User: An arginine stands right beside an aspartate on this target's helical face, putting opposite charges side by side. The target is a Uup C-terminal domain-containing ABC transporter protein from Anaerolineae, and the binder is an antibody Fv.

Target: MADKSSDSYDKVRLYRELVLKYEEIDAEIDALIMAVSGAPDKLSSTERDRYRELARRRDELQNEMRWLEQQLMGEDDPDKTE

Starting binder: VH: QVQLQESGPGLVAPSQSLSITCTVSGFSLTDYDVNWVRQPPGKGLEWLGMIGRDGSTNYNSALKSRLSISKDNSKSQVFLKMNSLHTDDTARYYCARERLGHYNYWGQGTTLTVSS VL: DIVLTQSPASLSASVGETVTITCRASGNIVLLLAWYQQKQGKSPQLLVYSASFLADGVPSRFSGSGSGTQYSLKINSLQPEDFGSYYCQHGLNNIFTFGGGTKLEIK

A model of the two together, with the target as the first chain:
């Protein structure tokens, strides 16, 4: 049976993987927007679909990361007893 | 290329208000949060506040009563207003692009001197 | 609110030496720590984010580490361009704070 330290190690590892995926999505968004000089309303129909998909994935990752942050913060709470 | 550039008045008198504009390019203000940070001469960095991609704001609690941040997404501009200036507000003012709690791009900063 | 305590406040070192700067948080910051370099007269530049990830273009002689409340920036084999000021920074839930800074000077 894994103890709390082992469970926290797994969550830290997952969190770091999510950071890398988030970076990849941001890089793709930046590339799309930079190609139209920062004006998303100038994206083609195909580029706009890709942009919306990337934004959706970014929001999903951010929600997952927020959940992990709360779990990791709670595990290190000094009010933990026993 | 991602760029941020601050412009402001340079010199203001005490008790007046500050208005600084951050103009961004290479990214959309609907994709990234922007933060304001200042640095008094010879001193460290102090966070002032932020505006989110959704328009939400938050401020340094010690300065909150004097600060207002707003933006115009279509003009790619973020605005910082600070009321009731003191000589202690003399500093270099930066805007920075933020995500996941860190700032990956900074403007060059603009110097504000508050003096009689 | 989280308070970040950087140490040392200043440090003298020679080219080729290895230095370590520390940042202690008043509470658990969950790896949400960044490091910035600021050269005289310039804007801060991101070196490390999420405690240990190097920003684009940052040389591999820089490394970040830590967890919980204790974090470090290590600079191996110092180069002339590494002298300047270093800041740690934390941000979560739209609240941000900086450490007091470390001035790294050539010996």
């Amino acid at each position: 049976m894994a103890d709390k330290s082992s469970d926290s190690y797994d969550k830290v590892r997952l969190y770091r993987e999510l950071v890398l995926k988030y970076e990849e999505i941001d890089a793709e968004i930046d590339a799309l927007i930079m190609a139209v000089s920062g004006a998303p309303d100038k994206l083609s129909s195909t580029e706009r679909d890709r942009y919306r998909e990337l934004a959706r994935r970014r929001d999903e990752l951010q929600n997952e990361m927020r959940w992990l942050e709360q779990q990791l913060m709670g595990e290190d709470d000094p009010d933990k007893t026993e | 290329q991602v760029q941020l550039q601050e412009s402001g008045p340079g010199l203001v008198a005490p008790s007046q208000s500050l208005s600084i504009t951050c103009t961004v390019s290479g990214f959309s203000l609907t994709d990234y949060d922007v933060n304001w940070v200042r640095q008094p001469p010879g001193k460290g960095l102090e966070w002032l506040g932020m505006i989110g991609r959704d328009g939400s704001t938050n401020y340094n609690s010690a300065l909150k009563s004097r600060l207002s941040i707003s933006k115009d997404n279509s003009k790619s501009q973020v605005f910082l207003k600070m009321n009731s200036l003191h000589t202690d507000d003399t500093a270099r003012y930066y805007c920075a692009r933020e995500r996941l709690g860190h700032y990956n791009y900074w403007g060059q900063g603009t110097t504000l001197t508050v003096s009689s | 609110d989280i308070v970040l305590t950087q140490s040392p406040a200043s440090l003298s070192a020679s080219v080729g030496e290895t230095v370590t700067i520390t940042c202690r948080a008043s509470g658990n910051i969950v790896l949400l720590l960044a490091w910035y370099q600021q050269k005289q007269g310039k804007s801060p530049q991101l070196l490390v984010y999420s405690a240990s990830f190097l920003a684009d273009g940052v040389p591999s002689r820089f490394s970040g580490s830590g967890s919980g409340t204790q974090y470090s920036l290590k600079i191996n084999s110092l180069q002339p361009e590494d002298f300047g000021s270093y800041y740690c920074q934390h941000g979560l839930n739209n609240i941000f704070t900086f450490g007091g800074g470390t001035k790294l000077e050539i010996k």

How should I read the results?

Model: Every structure here is computed, and every effect on binding is inferred from those models rather than measured. Binder residues are marked HC or LC for heavy or light chain; unmarked ones are the target's. Numbering is sequential along each chain, and each candidate is compared with the baseline, the best design so far.

User: HC Arg53 in CDR-H2 forms a salt bridge with Asp59 and a hydrogen bond with Gln62, close to Arg58. What would you anticipate from glutamate in its place?

Model: A predicted decline. No reliable pose emerges, plausibly because the acid faces Asp59.

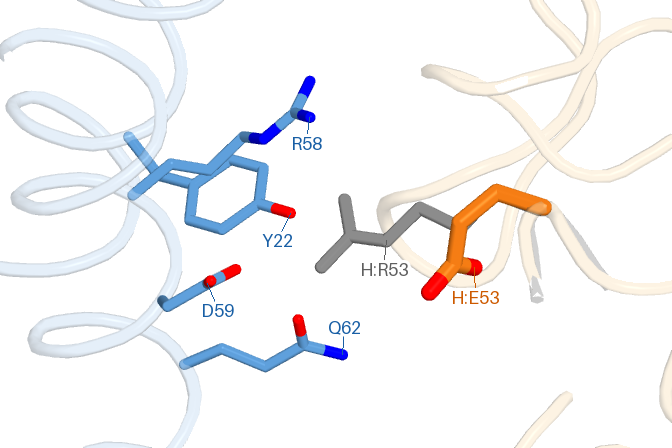
Glutamate (orange) in place of HC Arg53 (gray), overlaid on the baseline pose, with target Arg58, Asp59 and Gln62 in blue. The close-ups each come from a single predicted structure, whose polar contacts are dashed; only those that persist from model to model count as bonds in the text.

User: Judge tryptophan in place of HC Arg97, the CDR-H3 residue paired with Asp30. Does binding drop?

Model: No, predicted binding holds steady, and the baseline stays. Tryptophan finds no lasting partner, but new contacts from LC Val30 to Glu69 and LC Asn93 to Gln70 may compensate.

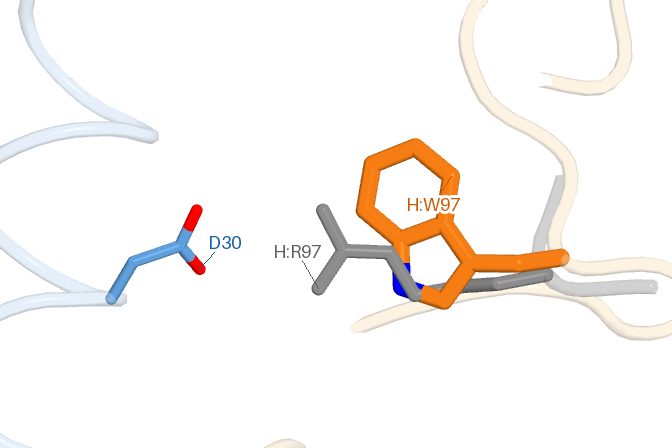
Tryptophan in place of HC Arg97, with Asp30.

User: HC Arg99 lies against Tyr22 and pairs with Glu23 and Asp26, while LC Ser52 in CDR-L2 hydrogen-bonds to Arg16. Is tyrosine in place of HC Arg99, with glutamine in place of LC Ser52, an upgrade?

Model: No, a large predicted downgrade, without a trustworthy pose. Losing two salt bridges could explain it, but the substitutions cannot be separated.

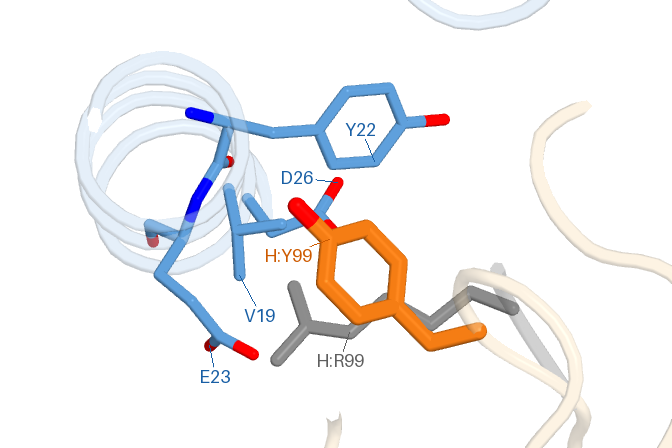
Tyrosine in place of HC Arg99, overlaid on the baseline pose, with Tyr22, Glu23 and Asp26.

User: HC Tyr32 in CDR-H1 rests on Asp26 and Asp30, hydrogen-bonding to the latter. Is histidine in its place enhancing, neutral or detrimental?

Model: Strongly enhancing, by prediction, and this becomes the baseline. Histidine keeps only the hydrogen bond, so the contacts don't explain the gain. A smaller ring that can carry positive charge may suit this acidic patch.

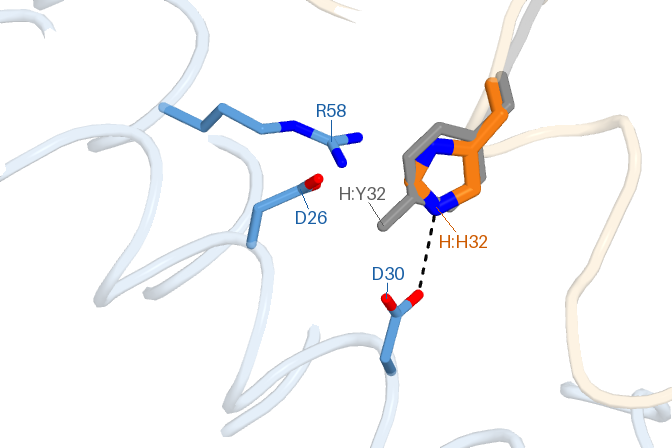
Histidine in place of HC Tyr32, with Asp26 and Asp30.

User: HC Asp31 hydrogen-bonds to Tyr51 and holds Arg58 by a salt bridge and a backbone hydrogen bond. What do you expect from asparagine in its place?

Model: Weaker predicted binding. The amide hydrogen-bonds to both partners but cannot form the salt bridge, so charge probably matters. LC Leu32 also loses Tyr15.

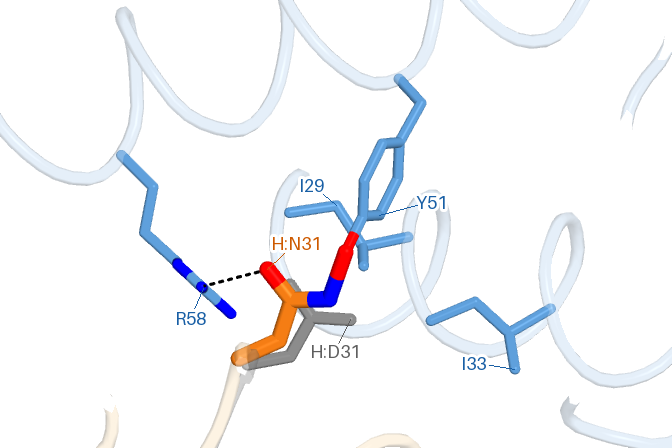
Asparagine in place of HC Asp31, with Tyr51 and Arg58.

User: Does binding fall with aspartate in place of HC His32, which hydrogen-bonds to Asp30?

Model: Yes, it falls sharply in the prediction, and no dependable pose appears. Asp26 and Asp30 likely repel another acid.

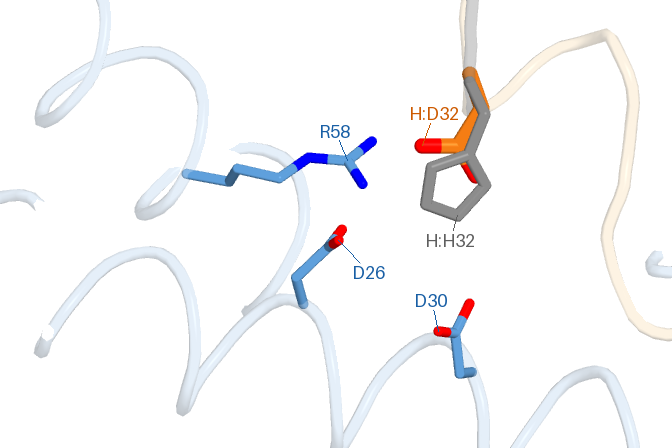
Aspartate in place of HC His32, overlaid on the baseline pose, with Asp26 and Asp30.

User: Is tryptophan in place of LC Ser52, the hydrogen-bond partner of Arg16, a step up?

Model: No, a big predicted step down. The ring lies against Val12 and Arg16, but the hydrogen bond goes, as does the backbone bond from LC Ser50 to Arg16. Two CDR-H1 contacts also vanish, suggesting that the bulk shifts the binder.

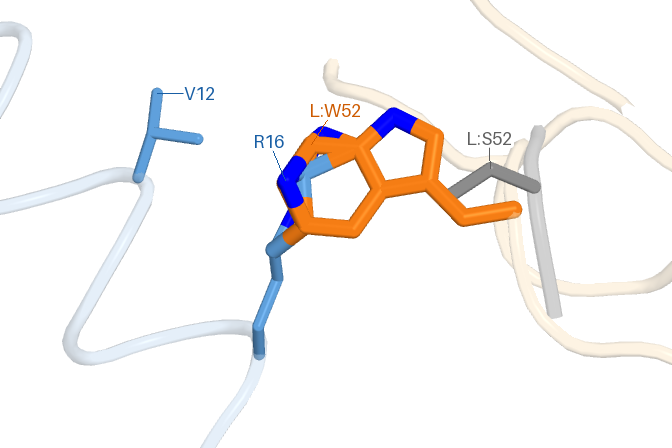
Tryptophan in place of LC Ser52, with Val12 and Arg16.

User: HC Ser28 touches Pro40, and framework LC Tyr49 hydrogen-bonds to Glu23. How would you classify asparagine in place of HC Ser28 together with arginine in place of LC Tyr49?

Model: Enhancing in the model, so both enter the baseline. Asparagine still touches Pro40, while arginine forms a salt bridge with Glu23. That charge pair is an appealing explanation, though this candidate alone cannot assign credit.

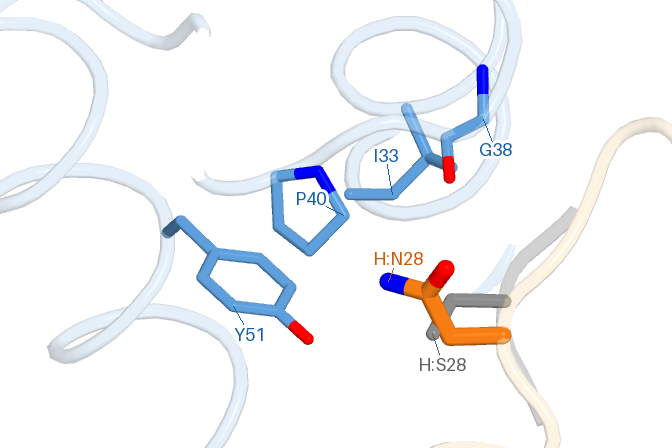
Asparagine in place of HC Ser28, with Ile33 and Pro40.

User: On this baseline, what would you anticipate from aspartate in place of HC His32, the partner of Asp30?

Model: A steep predicted decline again. Aspartate pairs with Arg58, but HC Arg99 leaves Tyr22 and Glu23 for Asp30, ending up near Arg58's like charge. The added acid seems to disrupt the surrounding network.

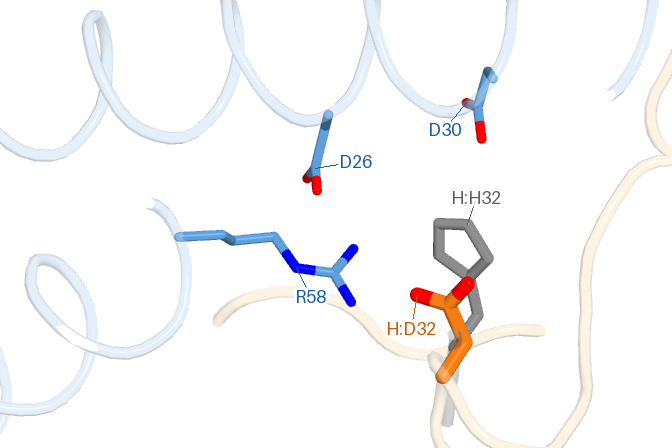
Aspartate in place of HC His32, with Asp26, Asp30 and Arg58.

User: LC Leu32 in CDR-L1 contacts Tyr15 and Glu69, and LC Arg49 pairs with Glu23. Judge tryptophan in place of LC Leu32 plus asparagine in place of LC Arg49: does binding drop?

Model: Yes, predicted binding drops heavily. Tryptophan adds hydrogen bonds to Tyr15 and Glu69, but asparagine hardly reaches Glu23. The lost salt bridge, the added bulk or both could be responsible.

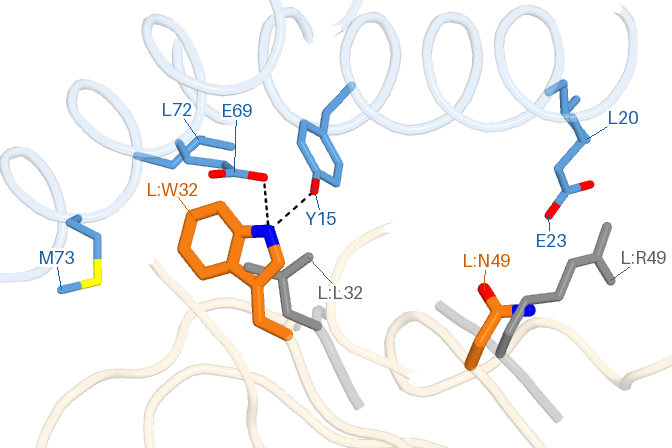
Tryptophan in place of LC Leu32 and asparagine in place of LC Arg49, with Tyr15, Glu23 and Glu69.

User: HC Arg53 now hydrogen-bonds to Tyr22 while pairing with Asp59. Is serine in its place an upgrade?

Model: No, a major predicted downgrade. Serine holds nothing consistently, and HC His32 loses its bond to Asp30. Given the glutamate result too, this position probably needs reach and positive charge.

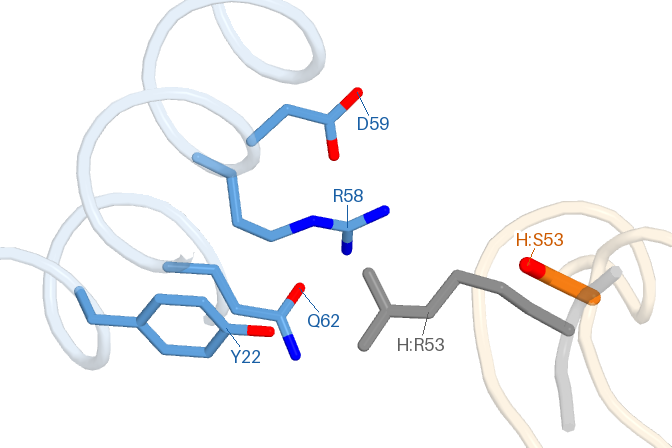
Serine in place of HC Arg53, with Tyr22 and Asp59.

User: HC Phe27 only grazes Asp30 and Ile33. Classify tyrosine in its place.

Model: Neutral for predicted affinity, leaving the baseline unchanged. Tyrosine is just as peripheral, and its hydroxyl apparently finds no partner.

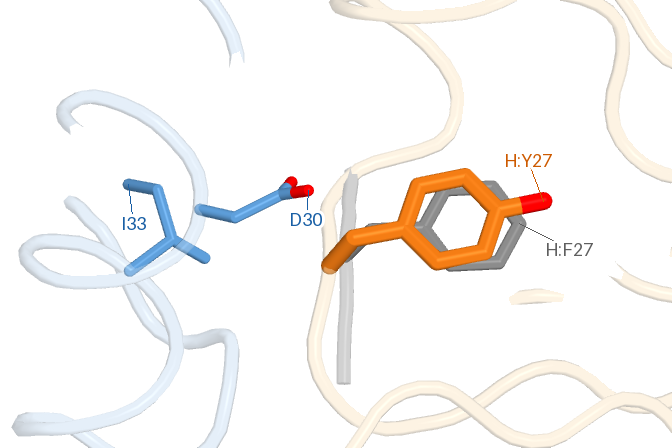
Tyrosine in place of HC Phe27, with Asp30 and Ile33.

User: HC Leu100 in CDR-H3 sits against Val19, Tyr22 and Met65. What outcome do you expect from histidine in its place?

Model: A predicted improvement, which is carried forward. Histidine gives up Val19, keeps Tyr22 and Met65, and hydrogen-bonds to Gln62 and Glu69. Its ring likely serves both the hydrophobic patch and its polar rim.

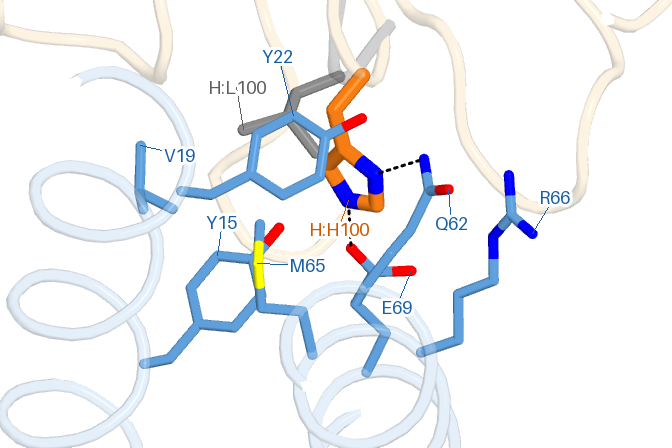
Histidine in place of HC Leu100, with Tyr22, Gln62, Met65 and Glu69.

User: LC Asn28 hydrogen-bonds to Asp76. Does serine in its place lower binding?

Model: Yes, according to the prediction. Serine keeps that bond, but HC His100 trades Gln62 for Tyr15, and HC Arg53 stops leaning on Arg58. Nothing local explains the loss; the shorter side chain may shift the pose.

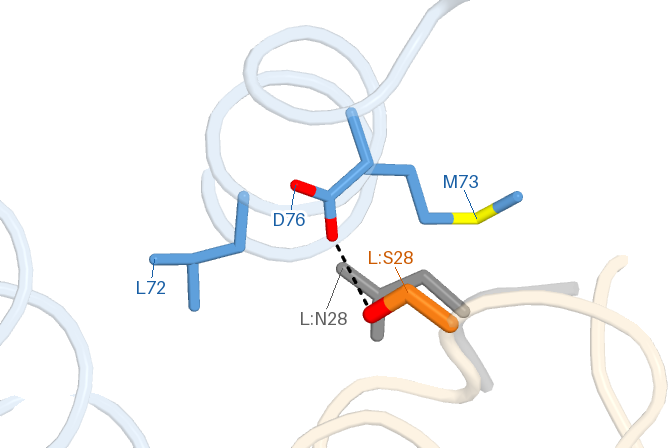
Serine in place of LC Asn28, with Leu72, Met73 and Asp76.

User: Is aspartate in place of LC Ser52, still hydrogen-bonded to Arg16, an upgrade?

Model: No, a predicted downgrade. A salt bridge with Arg16 forms, but HC His100 loses both hydrogen bonds. As with tryptophan, a local gain seems to cost contacts elsewhere.

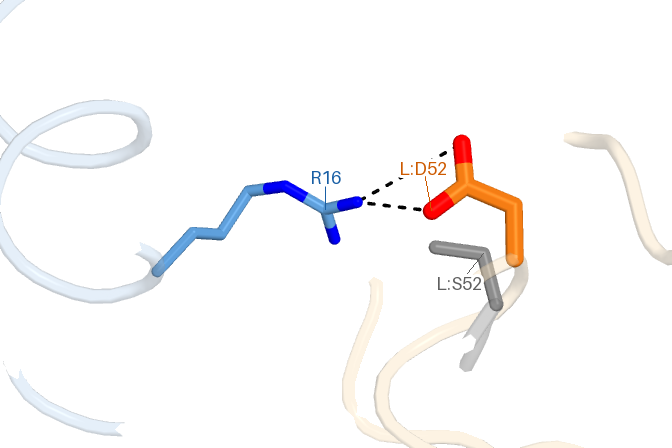
Aspartate in place of LC Ser52, with Arg16.

User: LC Asn94 in CDR-L3 just brushes Arg66. Is tryptophan in its place enhancing, neutral or detrimental?

Model: Detrimental to computed affinity. The ring settles against Arg66, and the contacts leave the decline unexplained.

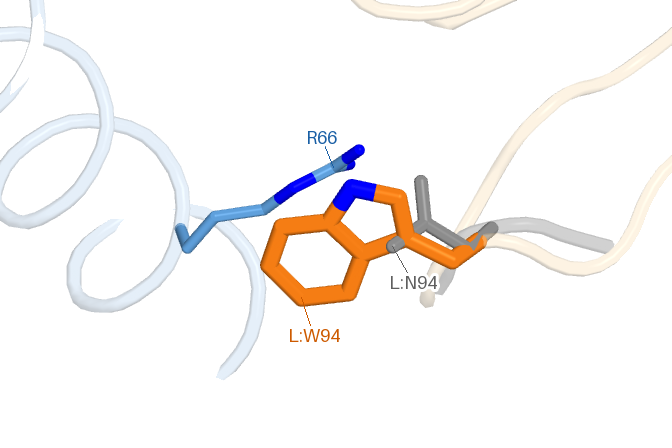
Tryptophan in place of LC Asn94, with Arg66.

User: What would you anticipate from serine back in place of HC Asn28, which touches Pro40?

Model: Essentially no predicted change, so asparagine stays. Serine touches Pro40 too. This suggests that LC Arg49 supplied the earlier paired gain, although the baseline has since changed.

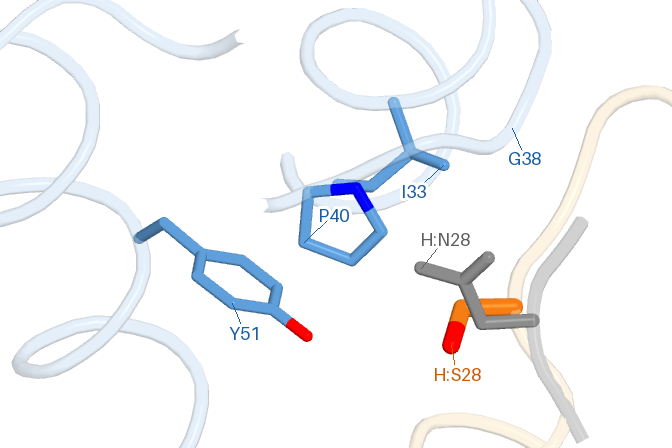
Serine in place of HC Asn28, with Ile33 and Pro40.

User: Which design comes out best overall?

Model: The one carrying HC Asn28, HC His32, HC His100 and LC Arg49. It is predicted to bind far better than the start, with a confidently modelled interface.

Final binder: VH: QVQLQESGPGLVAPSQSLSITCTVSGFNLTDHDVNWVRQPPGKGLEWLGMIGRDGSTNYNSALKSRLSISKDNSKSQVFLKMNSLHTDDTARYYCARERHGHYNYWGQGTTLTVSS VL: DIVLTQSPASLSASVGETVTITCRASGNIVLLLAWYQQKQGKSPQLLVRSASFLADGVPSRFSGSGSGTQYSLKINSLQPEDFGSYYCQHGLNNIFTFGGGTKLEIK

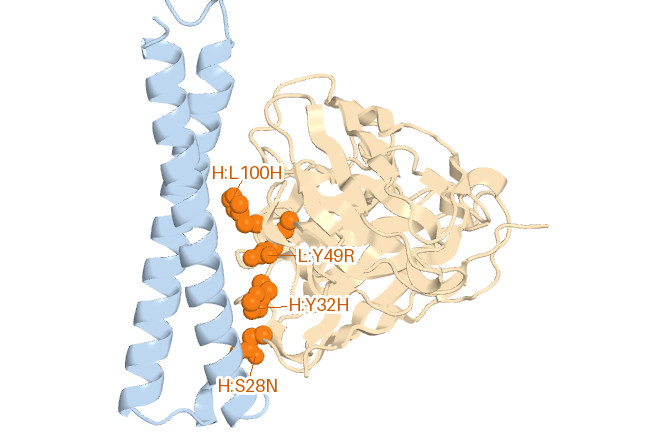
The final complex, with the target pale blue, the binder pale orange and the changed side chains as orange spheres.

User: What does this target want from a binder?

Model: The predictions favor positive or hydrogen-bond-donating side chains facing its acids: HC Arg53 at Asp59, LC Arg49 at Glu23, HC His32 at Asp30 and probably HC Arg99 at Asp26. They also favor an acid, HC Asp31, near Tyr51 and Arg58, and a polar ring, HC His100, among Tyr22, Gln62, Met65 and Glu69. Small, neutral LC Ser52 suits Arg16, and LC Asn28 suits Asp76. HC positions 27, 28 and 97 tolerate the alternatives tried.

The models argue against acids at HC 32 and 53, a short side chain at HC 53, aspartate at LC 52, and tryptophan at LC 52 or 94. A new salt bridge or a larger contact is no sure gain, especially when the rest of the interface shifts with it.